User: The target is the periplasmic component of an ABC-type phosphate transport system from an unclassified Moritella.

Target sequence: MAEIVVVVNPLGPDELTRIQVKKLYLGQAKKLPNGNLAKIYELPKQSRLHKDFHALVTGRTPAQVNAYWSKNVFTGLGQKPEVISSTQLLRRKIARNKNAIGYLDIAEVDDSVKIIYRP

Starting minibinder sequence: SKKMRQALQAFREYLESLADAGEAKTYSEAFNIAEEMKKKFVAKFGKENAGAFLIVRKQVLDDFEKFLEAKAEQ

Structure prediction before any mutation:
Amino acid sequence: MAEIVVVVNPLGPDELTRIQVKKLYLGQAKKLPNGNLAKIYELPKQSRLHKDFHALVTGRTPAQVNAYWSKNVFTGLGQKPEVISSTQLLRRKIARNKNAIGYLDIAEVDDSVKIIYRP
Amino acid sequence: SKKMRQALQAFREYLESLADAGEAKTYSEAFNIAEEMKKKFVAKFGKENAGAFLIVRKQVLDDFEKFLEAKAEQ
């Protein structure tokens, strides 16, 4: 079983709680603790990591998460998180944006990102 | 318009996702949700654009009906 970790840029916050991460990934909060807008990355909804992350962190199935964001887009309240096709590309994008947040298999983590929550 | 196309896409995805999640289980439930969203769509984009919404609603509800028929065959 893959161990999932939530990661940010090394210049990002040192910690977030599960509730803080959940609110970001459900569009209930938009900002990191530093006041900057979070750049939220997702993995594809068919991936096991996406399913497991949401089960552990938001308590939602992939379909429920998509329904949440689709309603937000319909009402004009937000935009869906950007979907990144691989964990390697996701890590690279987080390394380049101090306001980025994502999740990875711990085996994929290196010094270019910082673990801020372990479900 | 771009915003209108995004709203129509989001409407389709919302109903599909509710069906997949088991949170819209009957045609009547899906239709009632679509009707409430039609009201919000018209309020935002105007009555002249209701036709665009109705075209997408027909496609989505037709797909939902097929989904229900496939599920009943299980």

Expert: All structures and binding outcomes here are computed predictions, with no affinity measurements behind them.

User: With the starting binder as the reference, what do E to D at position 13 and Y to I at position 14 do?

Expert: The predicted effect is negative. In the reference's first helix, E13 forms a salt bridge with target K80, and Y14 rests against target A67 and K71. The mutant has no reliable bound pose. Both replacements shorten the reach, but their effects cannot be separated.

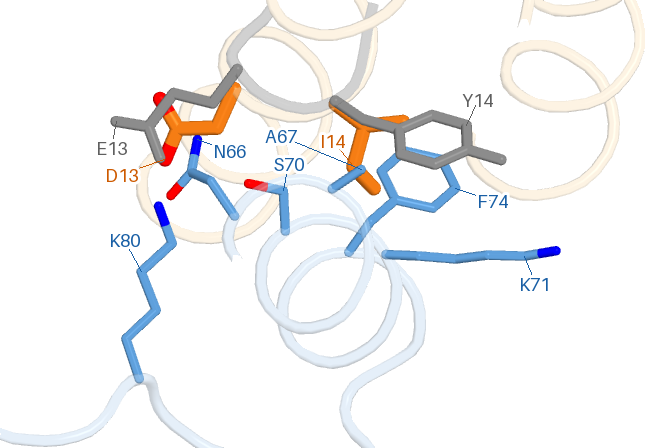
E to D at 13 and Y to I at 14, overlaid on the reference pose, with old side chains gray, new ones orange, and target residues including A67, K71 and K80 blue. Dashes in these pictures mark polar contacts in a single prediction; the description keeps to bonds found in a majority of the models.

User: What about E to L at position 13 alone?

Expert: This mutant is less likely to bind, by the model, and its placement is uncertain. Leucine has no charge to pair with target K80, which probably explains the loss.

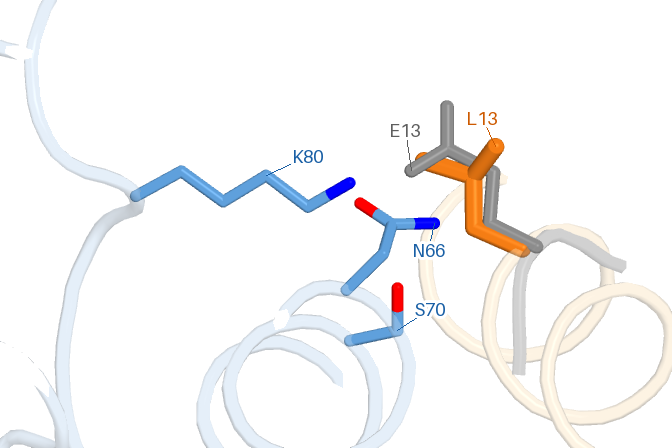
E to L at 13, overlaid on the reference pose near target N66, S70 and K80.

User: And S to A at position 17 with F to M at position 53?

Expert: Predicted affinity is lower, with no dependable pose. Binder S17 sits against target N66 and A67 and hydrogen-bonds to N66, while F53, in the third helix, only grazes target F74. Losing the serine hydroxyl may matter, though neither mutation is isolated.

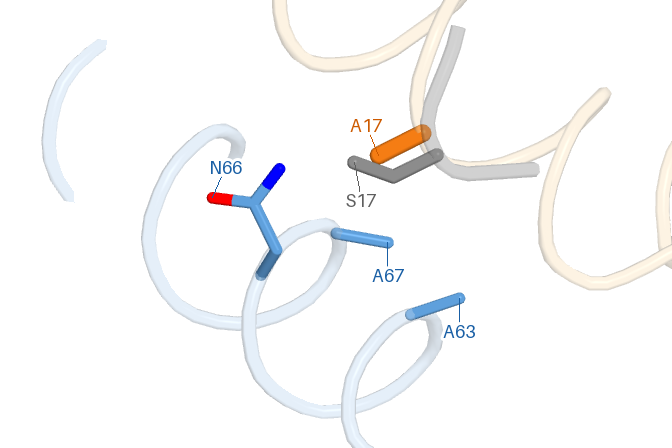
S to A at 17, with target A63, N66 and A67.

User: How does M to F at position 37 fare?

Expert: It is a predicted loss. M37, in the binder's second helix, lies against target F74, whereas the mutant cannot be placed reliably. A rigid ring may fit this space less well than flexible methionine.

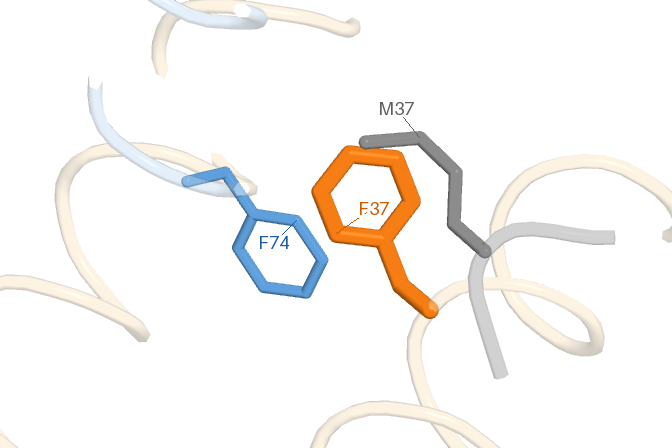
M to F at 37, beside target F74.

User: What about M to L at position 37 with K to R at position 58?

Expert: The modelled interface deteriorates, leaving the pose in doubt. Binder K58, in the third helix, has no consistent target contact, so branched leucine fitting poorly against target F74 is the likelier cause, though unproven.

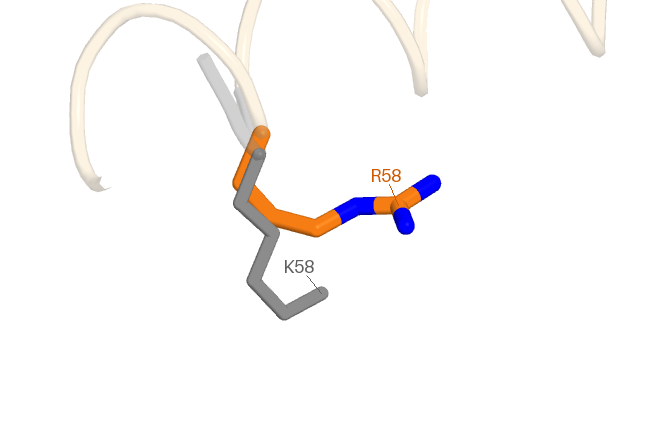
K to R at 58, overlaid on the reference pose, with no target residue close enough to draw.

User: What does A to E at position 10 do?

Expert: It lowers predicted affinity. A10, in the binder's first helix, nestles against target V73 and F74. No clear pose emerges with glutamate, plausibly because it brings bulk and charge to a nonpolar patch.

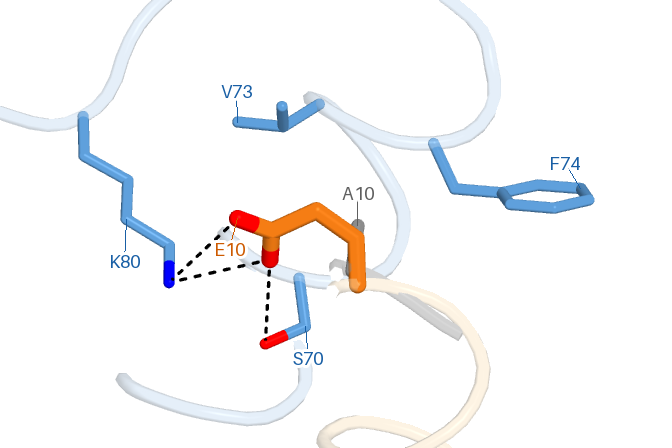
A to E at 10, with target S70, V73, F74 and K80.

User: And E to Q at position 13 with K to Q at position 44?

Expert: Together they give a predicted loss and an uncertain pose. Glutamine keeps the size of binder E13 but cannot form its salt bridge with target K80. Binder K44, in the second helix, only brushes target T75 and G76, though its replacement could contribute.

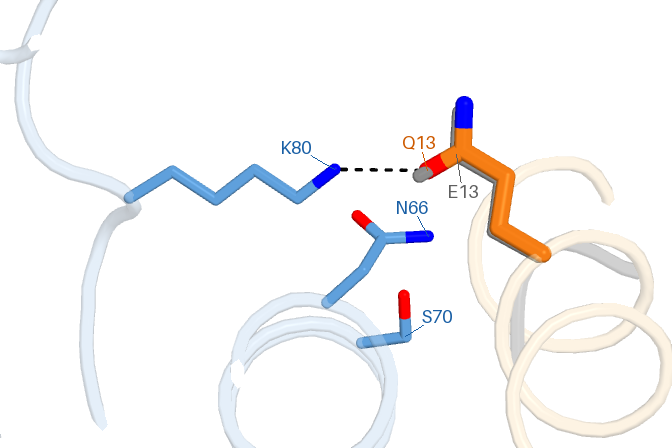
E to Q at 13, with target N66, S70 and K80.

User: What happens with F to D at position 53?

Expert: Binding becomes less likely, by the model, and no convincing complex forms. Although binder F53 makes only light contact with target F74, a charge here may disturb that ring's nonpolar surroundings or the binder's own packing.

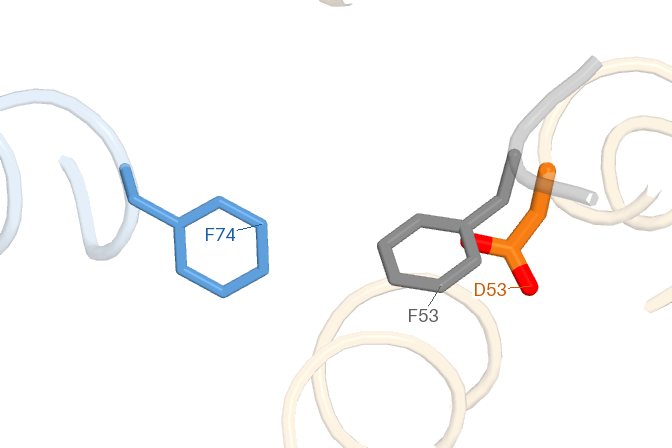
F to D at 53, overlaid on the reference pose near target F74.

User: How about A to S at position 10?

Expert: The predicted effect is negative, with no trustworthy pose. Serine is scarcely larger than alanine, which suggests that polarity is unwelcome beside target V73 and F74.

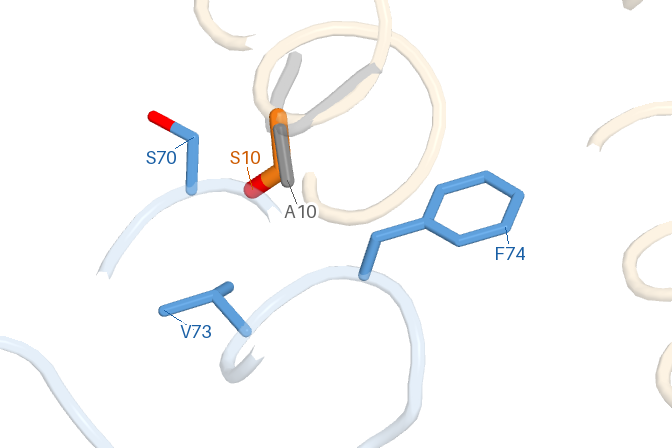
A to S at 10, with target S70, V73 and F74.

User: And E to T at position 13?

Expert: Predicted affinity is lower, and the pose is unresolved. Threonine is short and neutral. Every replacement so far is consistent with target K80 favoring both glutamate's charge and its reach.

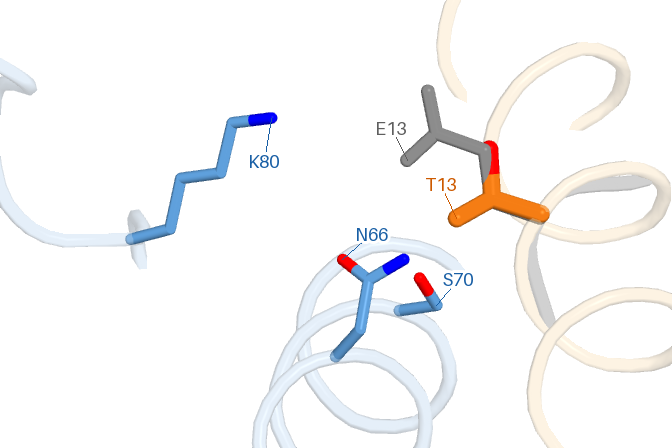
E to T at 13, with target N66, S70 and K80.

User: What about Y to Q at position 14 with M to V at position 37?

Expert: This pair is a predicted loss, without a settled pose. Glutamine lacks the ring that covers target A67 and K71, and valine may fall short of target F74. Either or both could be responsible.

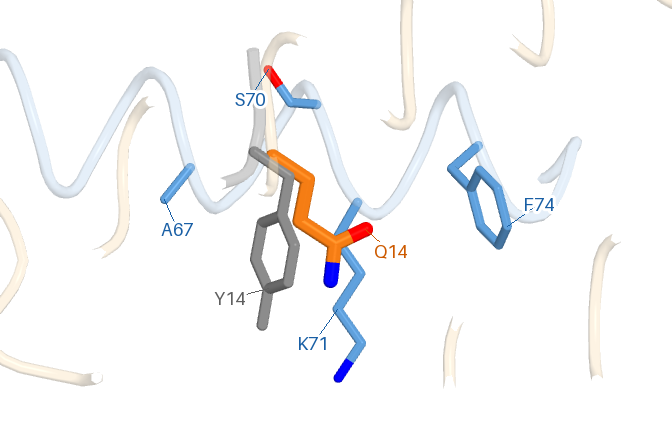
Y to Q at 14, overlaid on the reference pose near target A67, S70, K71 and F74.

User: What does A to L at position 10 do?

Expert: The modelled interface deteriorates, and the binder has no reliable placement. Leucine is nonpolar like alanine, so the likely problem is its bulk against target V73 and F74.

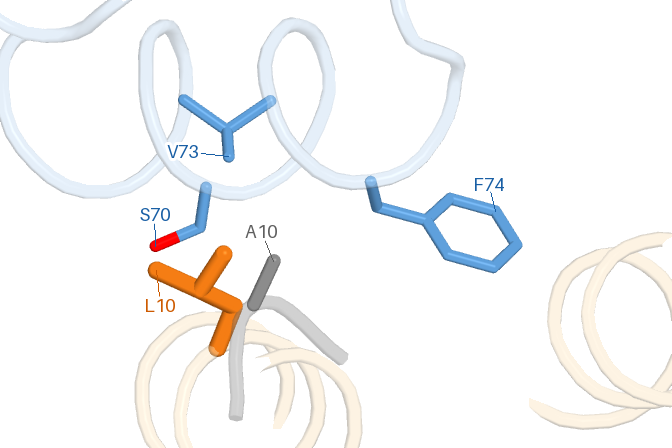
A to L at 10, with target S70, V73 and F74.

User: How about K to E at position 40?

Expert: This is a large predicted gain, and the mutant becomes the reference. In the binder's second helix, K40 hardly reaches target F74, whereas E40 lies against it. Reversing the charge may also ease repulsion from target K71, although no salt bridge appears there.

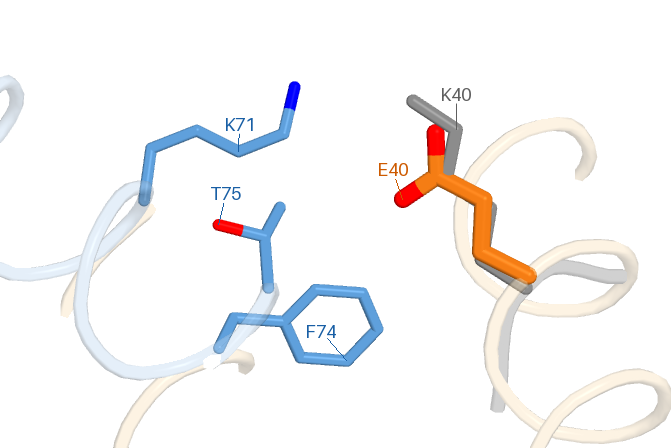
K to E at 40, with target K71, F74 and T75.

User: And F to V at position 64?

Expert: Predicted affinity is higher, so V64 joins E40 in the reference. Neither side chain at this third-helix position has a steady target contact, but binder D20 now meets target A63. The helices may settle differently, though the contacts do not directly explain the gain.

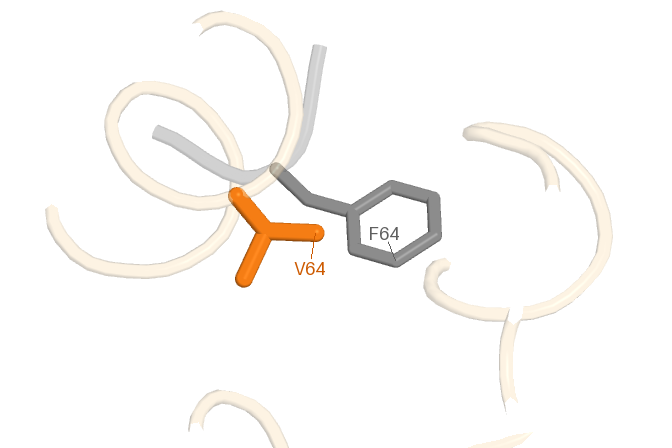
F to V at 64, with no target residue close enough to draw.

User: What about D to E at position 20 with K to R at position 44?

Expert: The modelled interface improves, and both mutations enter the reference. In the binder's first helix, D20 rests on target A63, while the longer E20 forms a salt bridge with target K45. Binder K44 by now hydrogen-bonds to the backbone of target T75, and R44 bonds to that of F74 instead. Binder F53 also closes onto target F74. The salt bridge plausibly helps, but neither mutation can take sole credit.

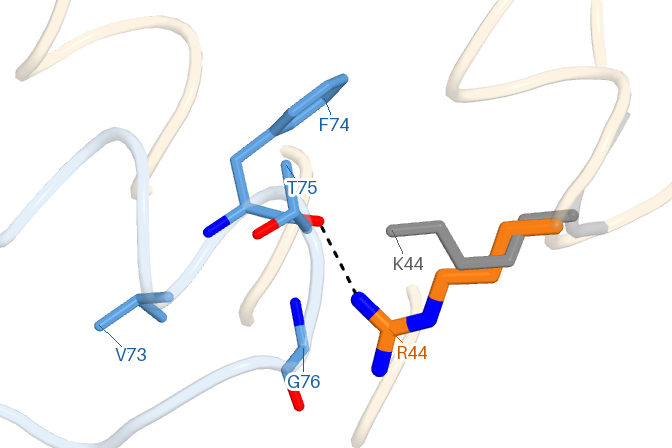
K to R at 44, with target V73, F74, T75 and G76.

User: How does F to Y at position 41 fare?

Expert: Predicted affinity is about the same, so the reference keeps F41. Either ring contacts target F74 from the second helix, and the hydroxyl seems tolerated without adding anything.

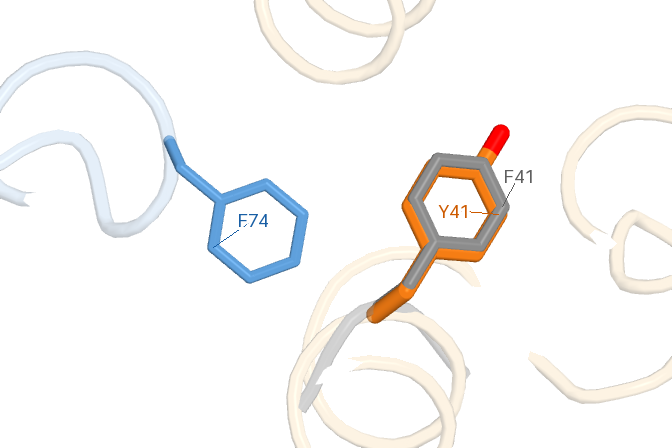
F to Y at 41, beside target F74.

User: What does A to L at position 10 do in this reference?

Expert: It causes a large predicted loss, and A10 stays. Leucine touches target S70, V73 and F74 just as alanine does, and binder L18 gains contact with target A67. However, binder E20 loses its salt bridge with target K45, and binder F41 and F53 come away from target F74. The extra bulk probably shifts the binder out of its close fit.

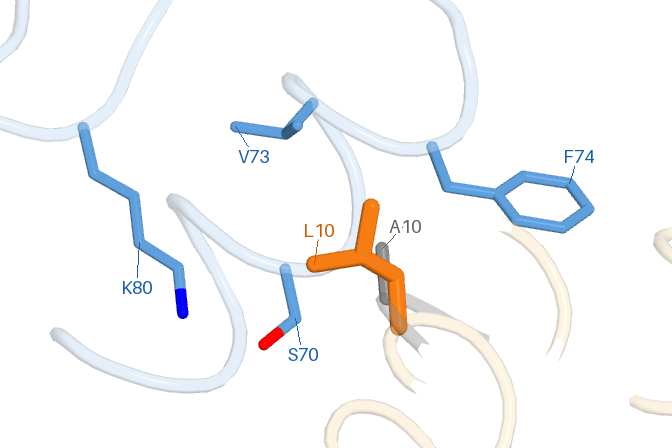
A to L at 10, with target S70, V73, F74 and K80.

User: And E to M at position 40?

Expert: The predicted effect is roughly neutral, and E40 remains. Methionine lies against target F74 as glutamate does. The earlier gain here may therefore come from better packing or removing lysine's positive charge, with no need for a negative one.

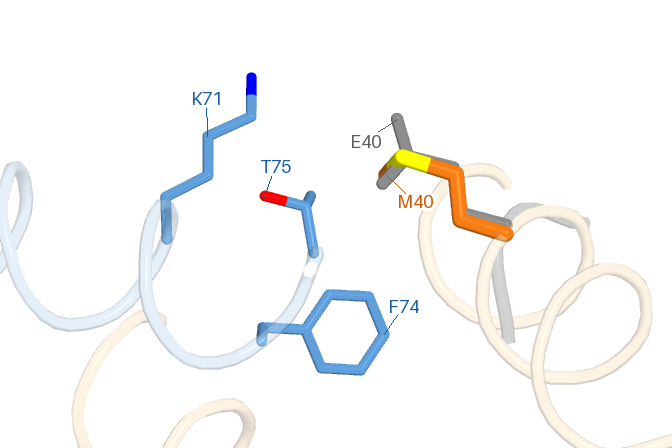
E to M at 40, with target K71, F74 and T75.

User: What about R to M at position 44?

Expert: This mutant is about as likely to bind, by the model, so R44 stays. The hydrogen bond to the backbone of target F74 gives way to packing against F74 and T75. Binder L18 and A21 pick up target A67 and Q64, respectively, while binder F53 leaves target F74. These exchanges appear to balance.

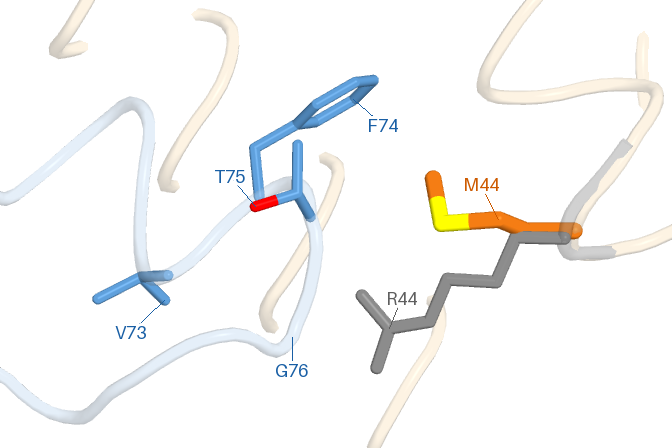
R to M at 44, with target V73, F74, T75 and G76.

User: Which design ranks best overall?

Expert: The reference carrying E20, E40, R44 and V64 does. By the model, it is far more likely to bind than the start, and its interface is predicted with confidence.

Its sequence: SKKMRQALQAFREYLESLAEAGEAKTYSEAFNIAEEMKKEFVARFGKENAGAFLIVRKQVLDDVEKFLEAKAEQ

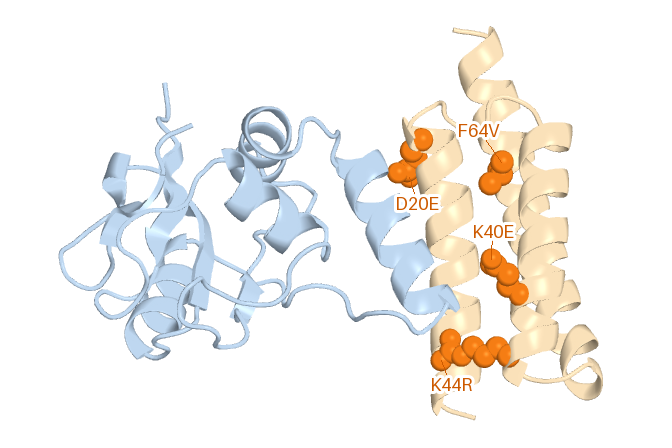
The whole final complex, with the target pale blue, the binder pale orange, and side chains that differ from the start as orange spheres.

User: What does this target want from a binder?

Expert: The predictions favor a snug pocket around target F74, lined by binder A10, F11, M37, E40, F41 and F53. Position 10 does best small and nonpolar, and 37 as flexible methionine. Position 40 accepts glutamate or methionine, 41 phenylalanine or tyrosine, and 44, at the rim, a hydrogen-bonding arginine or a packing methionine.

Beyond that pocket, the favored design has glutamates at 13 and 20 reaching target K80 and K45, an aromatic Y14 against target A67 and K71, and hydrogen bonds from S17 and E23 to target N66 and Q64. Support for 14, 17 and 20 comes from paired mutations, and for 11 and 23 only from modelled contacts.

The predictions argue against bulk or polarity at 10, neutral or shorter side chains at 13, a ring or possibly branching at 37, lysine at 40, and aspartate at 53.